Redesigning a minibinder for a YlxR domain-containing protein

The starting design is an 87-residue minibinder that lays its second and third helices against a YlxR domain-containing protein from the Terrabacteria group. All structures and binding effects here are model predictions, and experiments might show something different.

The target sequence is: MSPKKIPQRMCLGCKQMKPKKELIRVVRAPDGSIFIDLTGKKSGRGAYFCRDPKCFDKALKEDRLSKALDCSIDKDTIERLKEEVIESEAL

The starting binder is: SEEEQERKVIEIIRMQEEIIREIANGNRNVRSYKRRLIEIWDRLVEVSDILEPIQQLLNRTFRIIVRRVRRVAAENAAGGGGEEEEQ

Here is the predicted structure of the unmutated complex.
């Protein structure tokens, strides 16, 4: 008997496991670009965070996101990602 | 201080209510709404975790407003009007 499993991922902000549907994925593509991945299918290193401004802010701060994506993240990139979240169906 | 935190919450509520009212009154200036939503976001981050139940309410309201602004943006792109909704 195989139990039904709901995919879960750890939120980079609060460090809690959450259903994947409740999370936003940010990805660093092979070309180095960083963006919000609404499909879950974009190529690259990904990280997840809650749809909550505090978790989003914690996940987007340079220390945590930089370590997760293995690159430096400047303030302009963080602001652009916030705009992407507001404009997309991620929230 | 508790008084400072209350002022932060009241200002967030005021900003959220203002956008809600403007949308209800037919204002379709999405660019202004998006800028104000970013400002609300920054203020939400500054509210202390001591006020967690109020934070949750403010966050839920924020997400509702984002969805409404996104709907206005979609309507603007479609020429300012939708047809009757299909079943």
């Amino acid at each position: 008997m195989s139990p039904k499993k709901i995919p879960q991922r750890m939120c980079l902000g609060c460090k809690q496991m959450k259903p994947k549907k409740e999370l936003i994925r940010v990805v660093r593509a092979p070309d180095g670009s960083i963006f919000i991945d609404l499909t879950g299918k974009k190529s690259g290193r990904g990280a997840y965070f809650c749809r909550d401004p505090k978790c989003f802010d914690k996940a987007l701060k340079e220390d945590r996101l930089s370590k997760a994506l293995d690159c430096s993240i400047d303030k302009d990139t963080i602001e652009r990602l916030k705009e992407e979240v507001i404009e997309s169906e991620a929230l | 201080s508790e008084e400072e935190q209350e002022r932060k919450v009241i200002e967030i509520i005021r900003m959220q209510e203002e956008i809600i009212r403007e949308i209800a009154n037919g204002n379709r200036n999405v660019r202004s709404y998006k800028r104000r939503l970013i400002e609300i976001w920054d203020r939400l981050v500054e509210v202390s975790d001591i006020l967690e139940p109020i934070q949750q309410l403010l966050n839920r309201t924020f997400r509702i407003i984002v969805r409404r602004v996104r709907r206005v943006a979609a309507e603007n792109a479609a020429g300012g009007g939708g047809e009757e909704e299909e079943q």

On the binder's second helix, Trp41 rests against target Pro53, Phe56, Lys82, Val85 and Ile86. Binder Leu37 and Ile38 also meet target Ile86, while binder Lys34 and Asp42 form salt bridges with target Glu87 and Lys82, respectively. In the following loop, binder Asp49 pairs with target Lys54. The third helix runs from that lysine toward the target's tail, where binder Arg70 meets target Ser88 and Glu89. Each candidate makes replacements in the running best, initially this design, and is compared with it.

Does p.Arg70Lys improve binding to the target? No, it is a predicted regression. Lysine keeps the hydrogen bond from the third helix to the backbone of target Ser88, but its packing shifts from target Glu89 to Glu87. Preserving the charge and that bond is apparently not enough to stand in for arginine.

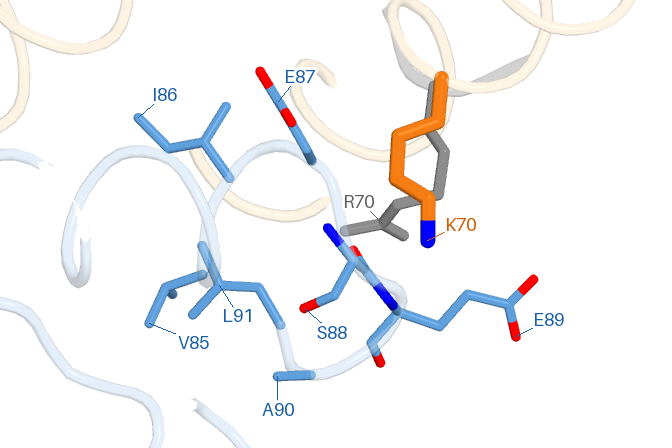
Binder p.Arg70Lys, with the old side chain gray, the new one orange, and target Val85 through Leu91 blue. Only one of the repeated predictions is pictured each time, with dashes for its possible hydrogen bonds; a bond that most other predictions lack is treated as absent in the text.

Can you tell whether p.Leu37Val damages the interface? No damage is predicted; binding likely holds. The shorter valine still reaches target Ile86 from the second helix, although binder Ile38 loses contact with target Lys82. Either hydrophobic side chain seems adequate, and the running best keeps leucine.

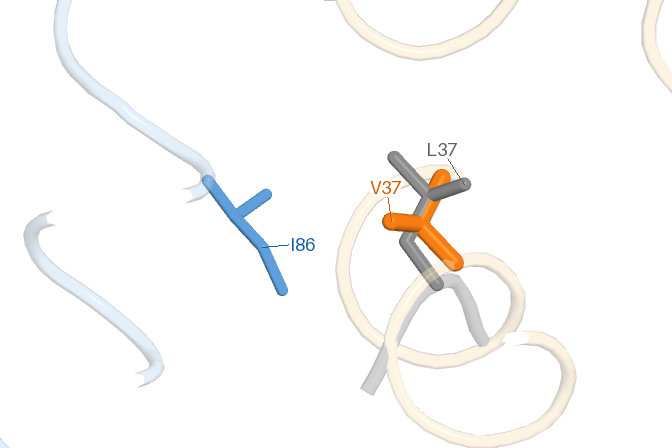
Binder p.Leu37Val beside target Ile86.

Does p.Asp42Met weaken binding? Yes, by a wide predicted margin. Aspartate on the second helix pairs with target Lys82, which the uncharged methionine only grazes. Binder Trp41 gains a hydrogen bond to the backbone of target Pro53, but this appears poor compensation for the salt bridge.

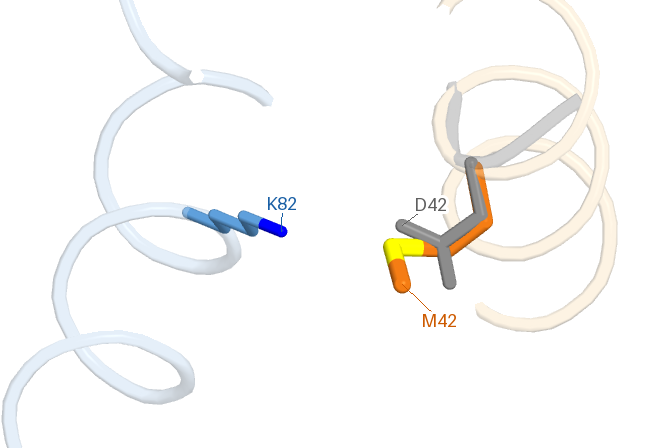
Binder p.Asp42Met beside target Lys82.

Which direction does binding move with p.Ile38Glu? Sharply downward, in the prediction. Isoleucine lies against target Lys82, Glu83 and Ile86, whereas the glutamate variant cannot be placed reliably on the target. A plausible cause is the cost of putting a negative charge into a packed site beside target Glu83.

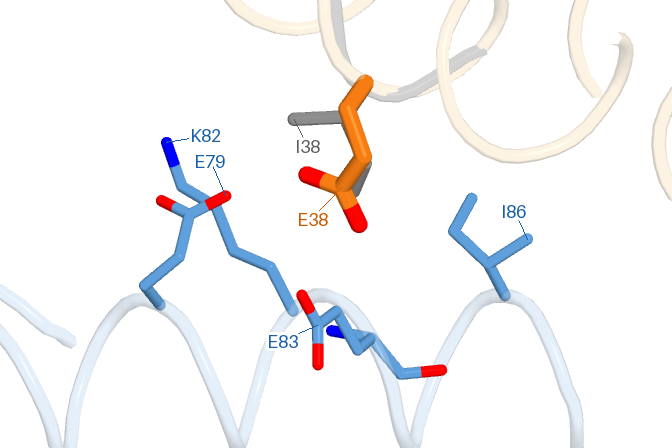
Binder p.Ile38Glu laid onto the earlier pose, with target Glu79, Lys82, Glu83 and Ile86.

Does p.Arg70Met represent an improvement? Yes, predicted binding improves, and this becomes the running best. Methionine gives up the hydrogen bond to target Ser88 and lies along target Glu87 and Glu89, perhaps suiting the carbon portions of their side chains. Nearby packing changes too: target Leu91 meets binder Phe62 and Arg63 instead of Val66, and binder Phe62 leaves target Pro53.

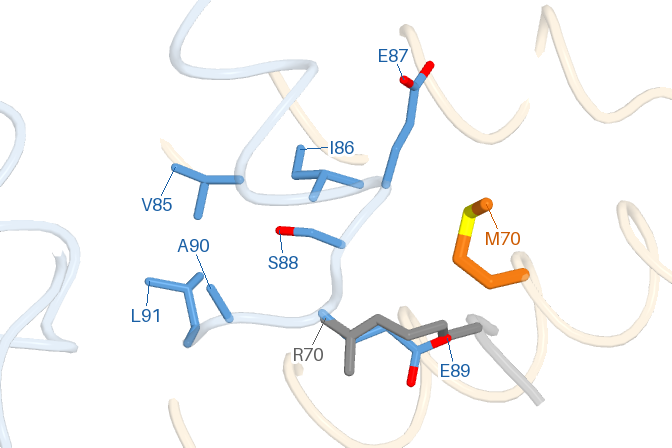
Binder p.Arg70Met with target Val85 through Leu91.

Would p.Gln56Arg harm the interface? No, binding is expected to hold. Neither glutamine nor arginine makes a lasting contact with the target from this spot on the third helix, which may be why the added charge matters little. The running best is unchanged.

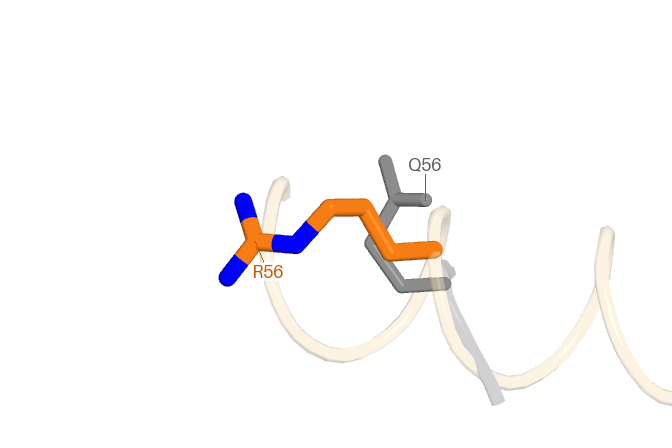
Binder p.Gln56Arg, with no target residue near enough to draw.

Is binding weaker with p.Arg67Leu? Yes, it is predicted to be. The third-helix arginine only brushes target Glu89, and leucine settles against it, so direct contacts do not explain the decline. Removing a positive charge near the target's acidic tail is one possible cost.

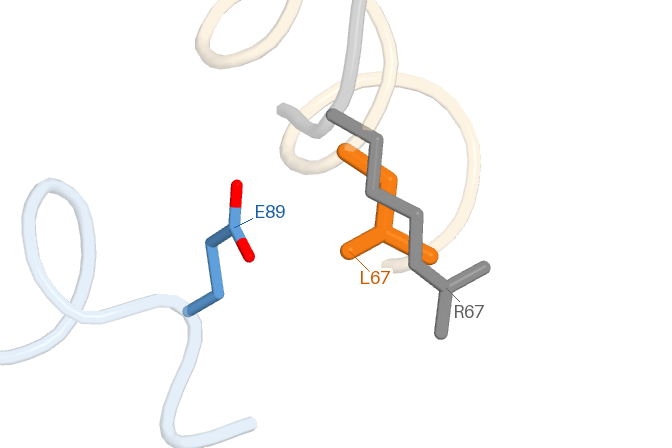
Binder p.Arg67Leu beside target Glu89.

Which way does binding move with p.Val45Arg, p.Asn59Tyr, p.Val66His and p.Met70Lys together? Nowhere; the prediction stays about flat, and none is kept. The binder shifts its pose. Its Arg45 loses valine's contact with target Pro53 and gains a backbone hydrogen bond with target Lys61, but approaches the like charge of target Lys82. Binder Tyr59 hydrogen-bonds to target Asp57, binder His66 bonds to the backbone of target Ile86, and binder Lys70 keeps target Glu89 but not Glu87.

Elsewhere, target Lys54 changes salt-bridge partner from binder Asp49 to binder Glu52, and binder Leu37 leaves target Ile86. Gains and losses may cancel, but their individual effects cannot be separated.

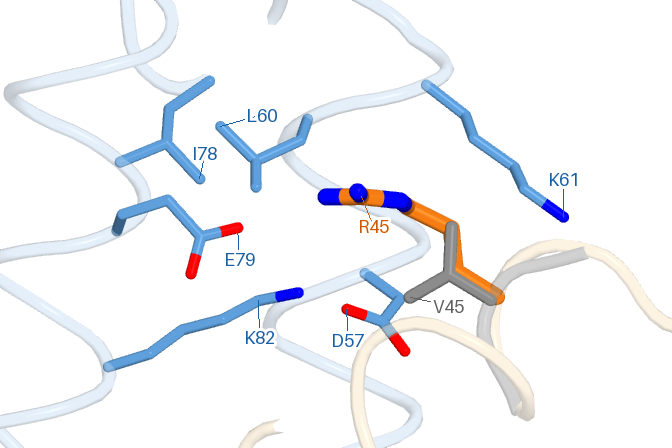
Binder p.Val45Arg, with the old binder laid onto the new pose, near target Asp57, Lys61 and Lys82.

Does p.Arg63Met improve binding? No, it is a large predicted regression. In the running best, this third-helix arginine hydrogen-bonds to the backbone of target Arg51 and leans on target Leu91. Methionine meets target Glu89 instead, and the salt bridge from binder Asp49 to target Lys54 disappears. The cost could lie in either the local or the distant change.

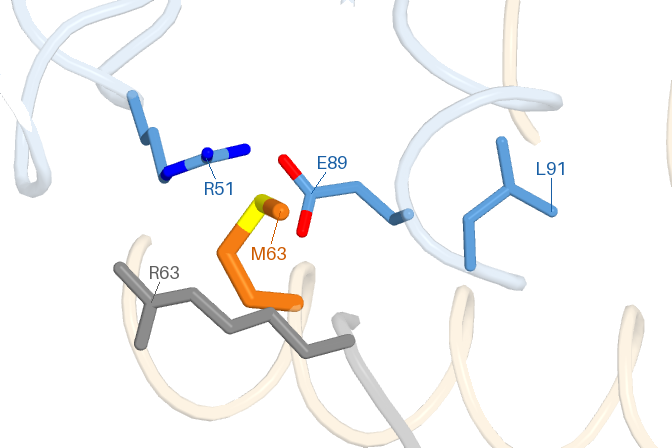
Binder p.Arg63Met with target Arg51, Glu89 and Leu91.

Would you expect p.Ser48Trp to damage the interface? Yes, modelled binding suffers badly. The loop serine has no persistent target contact, while tryptophan presses against target Lys54, which loses its pairing with binder Asp49. The bulky ring may disrupt an interaction worth more than the packing it adds.

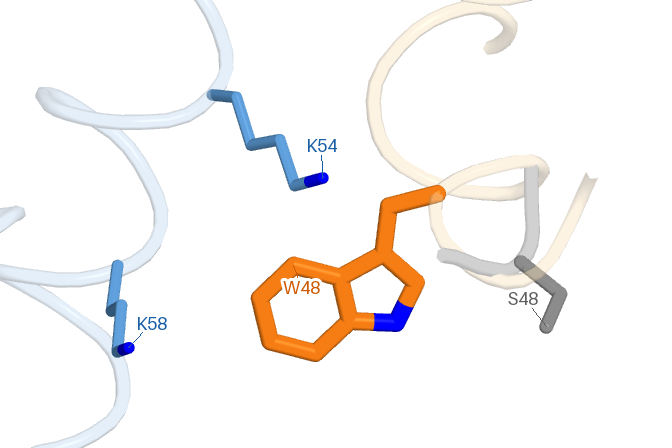
Binder p.Ser48Trp, with the old binder laid onto the new pose, near target Lys54 and Lys58.

Do p.Lys34Arg, p.Leu37Ile, p.Ile38Val and p.Arg67Leu together weaken binding? Yes, the predicted loss is large. Binder Arg34 lacks lysine's salt bridge to target Glu87, binder Val38 only skims target Lys82 and Ile86, and binder Leu67 hardly reaches target Glu89. Binder Ile37 maintains contact with target Ile86 and binder Phe62 regains target Pro53, but binder Asp49 again parts from target Lys54. The second helix seems to loosen, though no single replacement can be blamed.

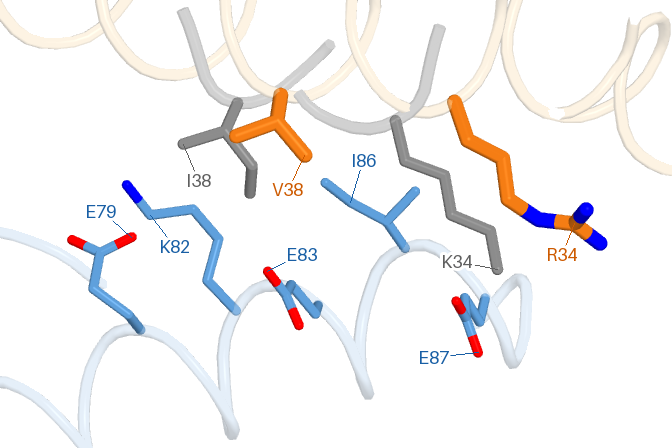
Binder p.Ile38Val and p.Lys34Arg with target Glu79, Lys82, Glu83, Ile86 and Glu87.

Where does binding go with p.Leu44Asp? Steeply downward, by prediction, with no dependable placement of the binder. Leucine makes only glancing contact with target Lys54, too little to explain this. It may instead support the binder's own fold, since aspartate is poorly suited both to helices and to hydrophobic packing.

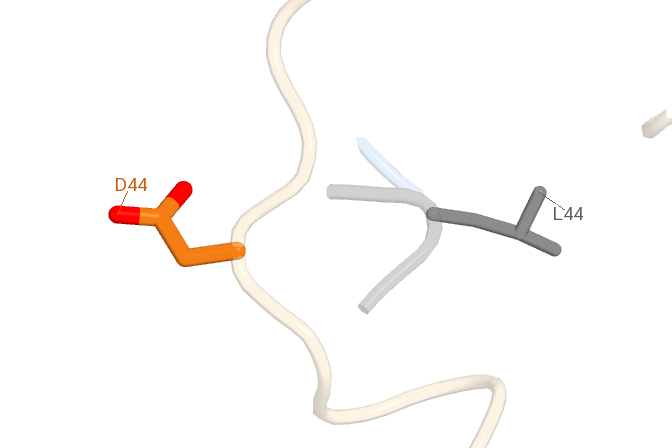
Binder p.Leu44Asp laid onto the earlier pose, with no target residue near enough to draw.

Is p.Arg63Ala an improvement? No; predicted binding is neither better nor worse, so arginine stays. Alanine loses the hydrogen bond to target Arg51 but still touches target Leu91. That bond therefore looks dispensable, and methionine's earlier trouble more likely came from the rearranged contacts that accompanied it.

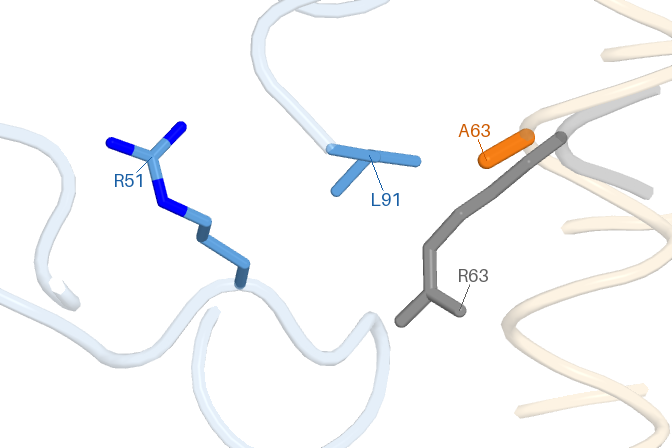
Binder p.Arg63Ala with target Arg51 and Leu91.

Would p.Lys34Ile damage the interface? No, it is predicted to benefit binding, and it joins Met70 in the running best. Isoleucine keeps the packing against target Glu87 without the salt bridge, while binder Ile38 loses target Ile86. These contacts do not account for the gain, though a less flexible, nonpolar side chain may be easier to settle against the target's helix.

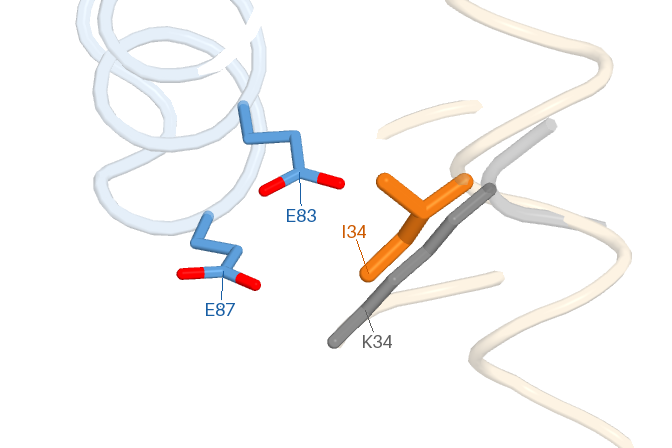
Binder p.Lys34Ile with target Glu83 and Glu87.

Does combining p.Ile38Val, p.Gln55Tyr, p.Gln56Arg and p.Asn59Phe weaken binding? No, it strengthens predicted binding, and all four are carried forward. Binder Val38 retains target Lys82 and Glu83 but no longer reaches Glu79. On the third helix, binder Tyr55 keeps glutamine's contact with target Lys54 and adds a hydrogen bond to target Asp52. Binder Arg56 forms a salt bridge with that same aspartate, despite lying near the positive target Lys54. Binder Phe59 covers target Asp52, Pro53 and Leu91, where asparagine made only faint contact.

Target Lys54 again trades binder Asp49 for binder Glu52. Fuller coverage around target Asp52 and Pro53 may explain the gain, but the credit belongs to the group, and p.Gln56Arg alone made little difference earlier.

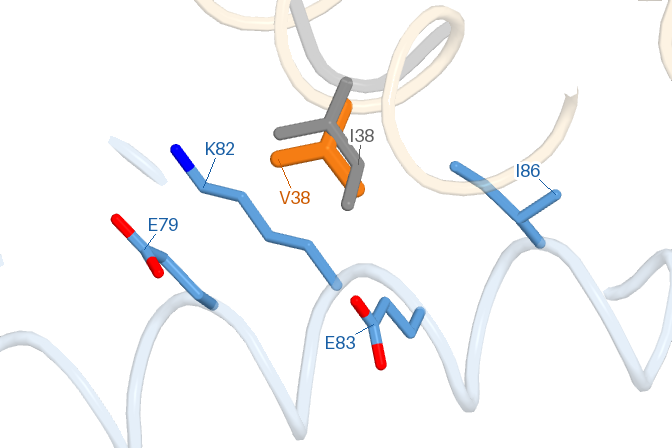
Binder p.Ile38Val with target Glu79, Lys82, Glu83 and Ile86.

Which direction does binding take with p.Phe62Ile? Neither; the prediction stays about level, and phenylalanine remains. Its ring reaches from the third helix to target Ile86 and Leu91, while isoleucine has no stable target contact. Binder Val66 picks up target Glu89, which may offset the loss, or the ring may simply contribute little.

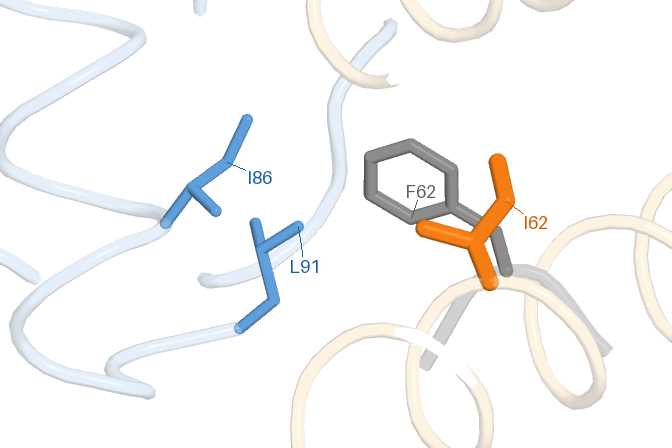
Binder p.Phe62Ile with target Ile86 and Leu91.

Does p.Trp41Leu improve binding? No, it is a severe predicted regression. Tryptophan spans target Pro53, Phe56, Lys82, Val85, Ile86 and Leu91, and with leucine no trustworthy bound arrangement emerges. Although hydrophobic, leucine is probably too small to replace the broad ring across this patch.

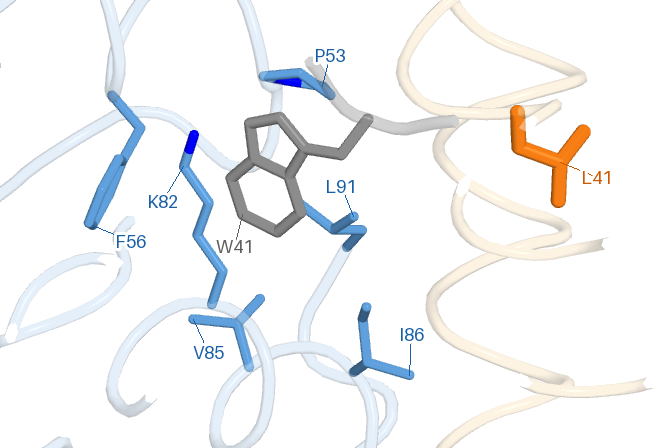
Binder p.Trp41Leu laid onto the earlier pose, with target Pro53, Phe56, Lys82, Val85, Ile86 and Leu91.

The overall best design carries p.Lys34Ile, p.Ile38Val, p.Gln55Tyr, p.Gln56Arg, p.Asn59Phe and p.Arg70Met, and is predicted to bind far better than the start.

Its sequence is: SEEEQERKVIEIIRMQEEIIREIANGNRNVRSYIRRLVEIWDRLVEVSDILEPIYRLLFRTFRIIVRRVMRVAAENAAGGGGEEEEQ

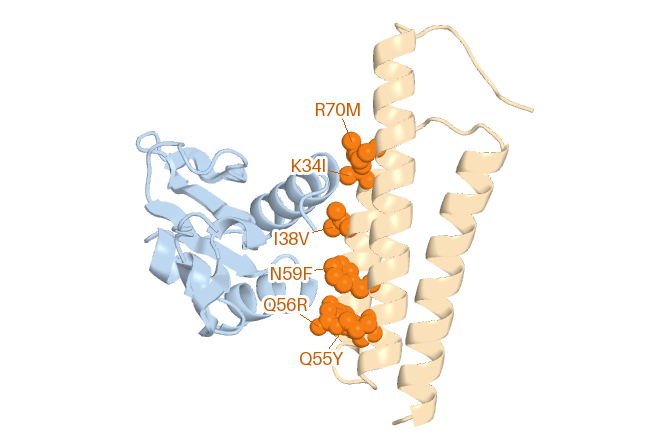
The whole final complex, with the target pale blue, the binder pale orange, and side chains that differ from the start as orange spheres.

Against this target, the predictions favor a large aromatic anchor at binder position 41, covering the patch around target Pro53, Phe56, Val85 and Ile86, with an acidic binder Asp42 beside it to meet target Lys82. They favor nonpolar side chains at binder positions 34, 37, 38 and 70. Even facing target glutamates, isoleucine at 34 and methionine at 70 do better than the original positive residues, although binder position 67 fares better with arginine than leucine.

Around target Asp52 and Pro53, the favored combination is binder Tyr55, Arg56 and Phe59, tested together with Val38, offering aromatic packing and polar partners for the aspartate. An acidic partner for target Lys54 also seems worth keeping: candidates that lose its bridge to binder Asp49 fare much worse unless binder Glu52 takes over. Binder position 62 tolerates isoleucine, and 63 tolerates alanine but not methionine. The predictions argue against shrinking the binder's Trp41, removing the charge at 42, placing acids at 38 or 44, and crowding the loop with tryptophan at 48.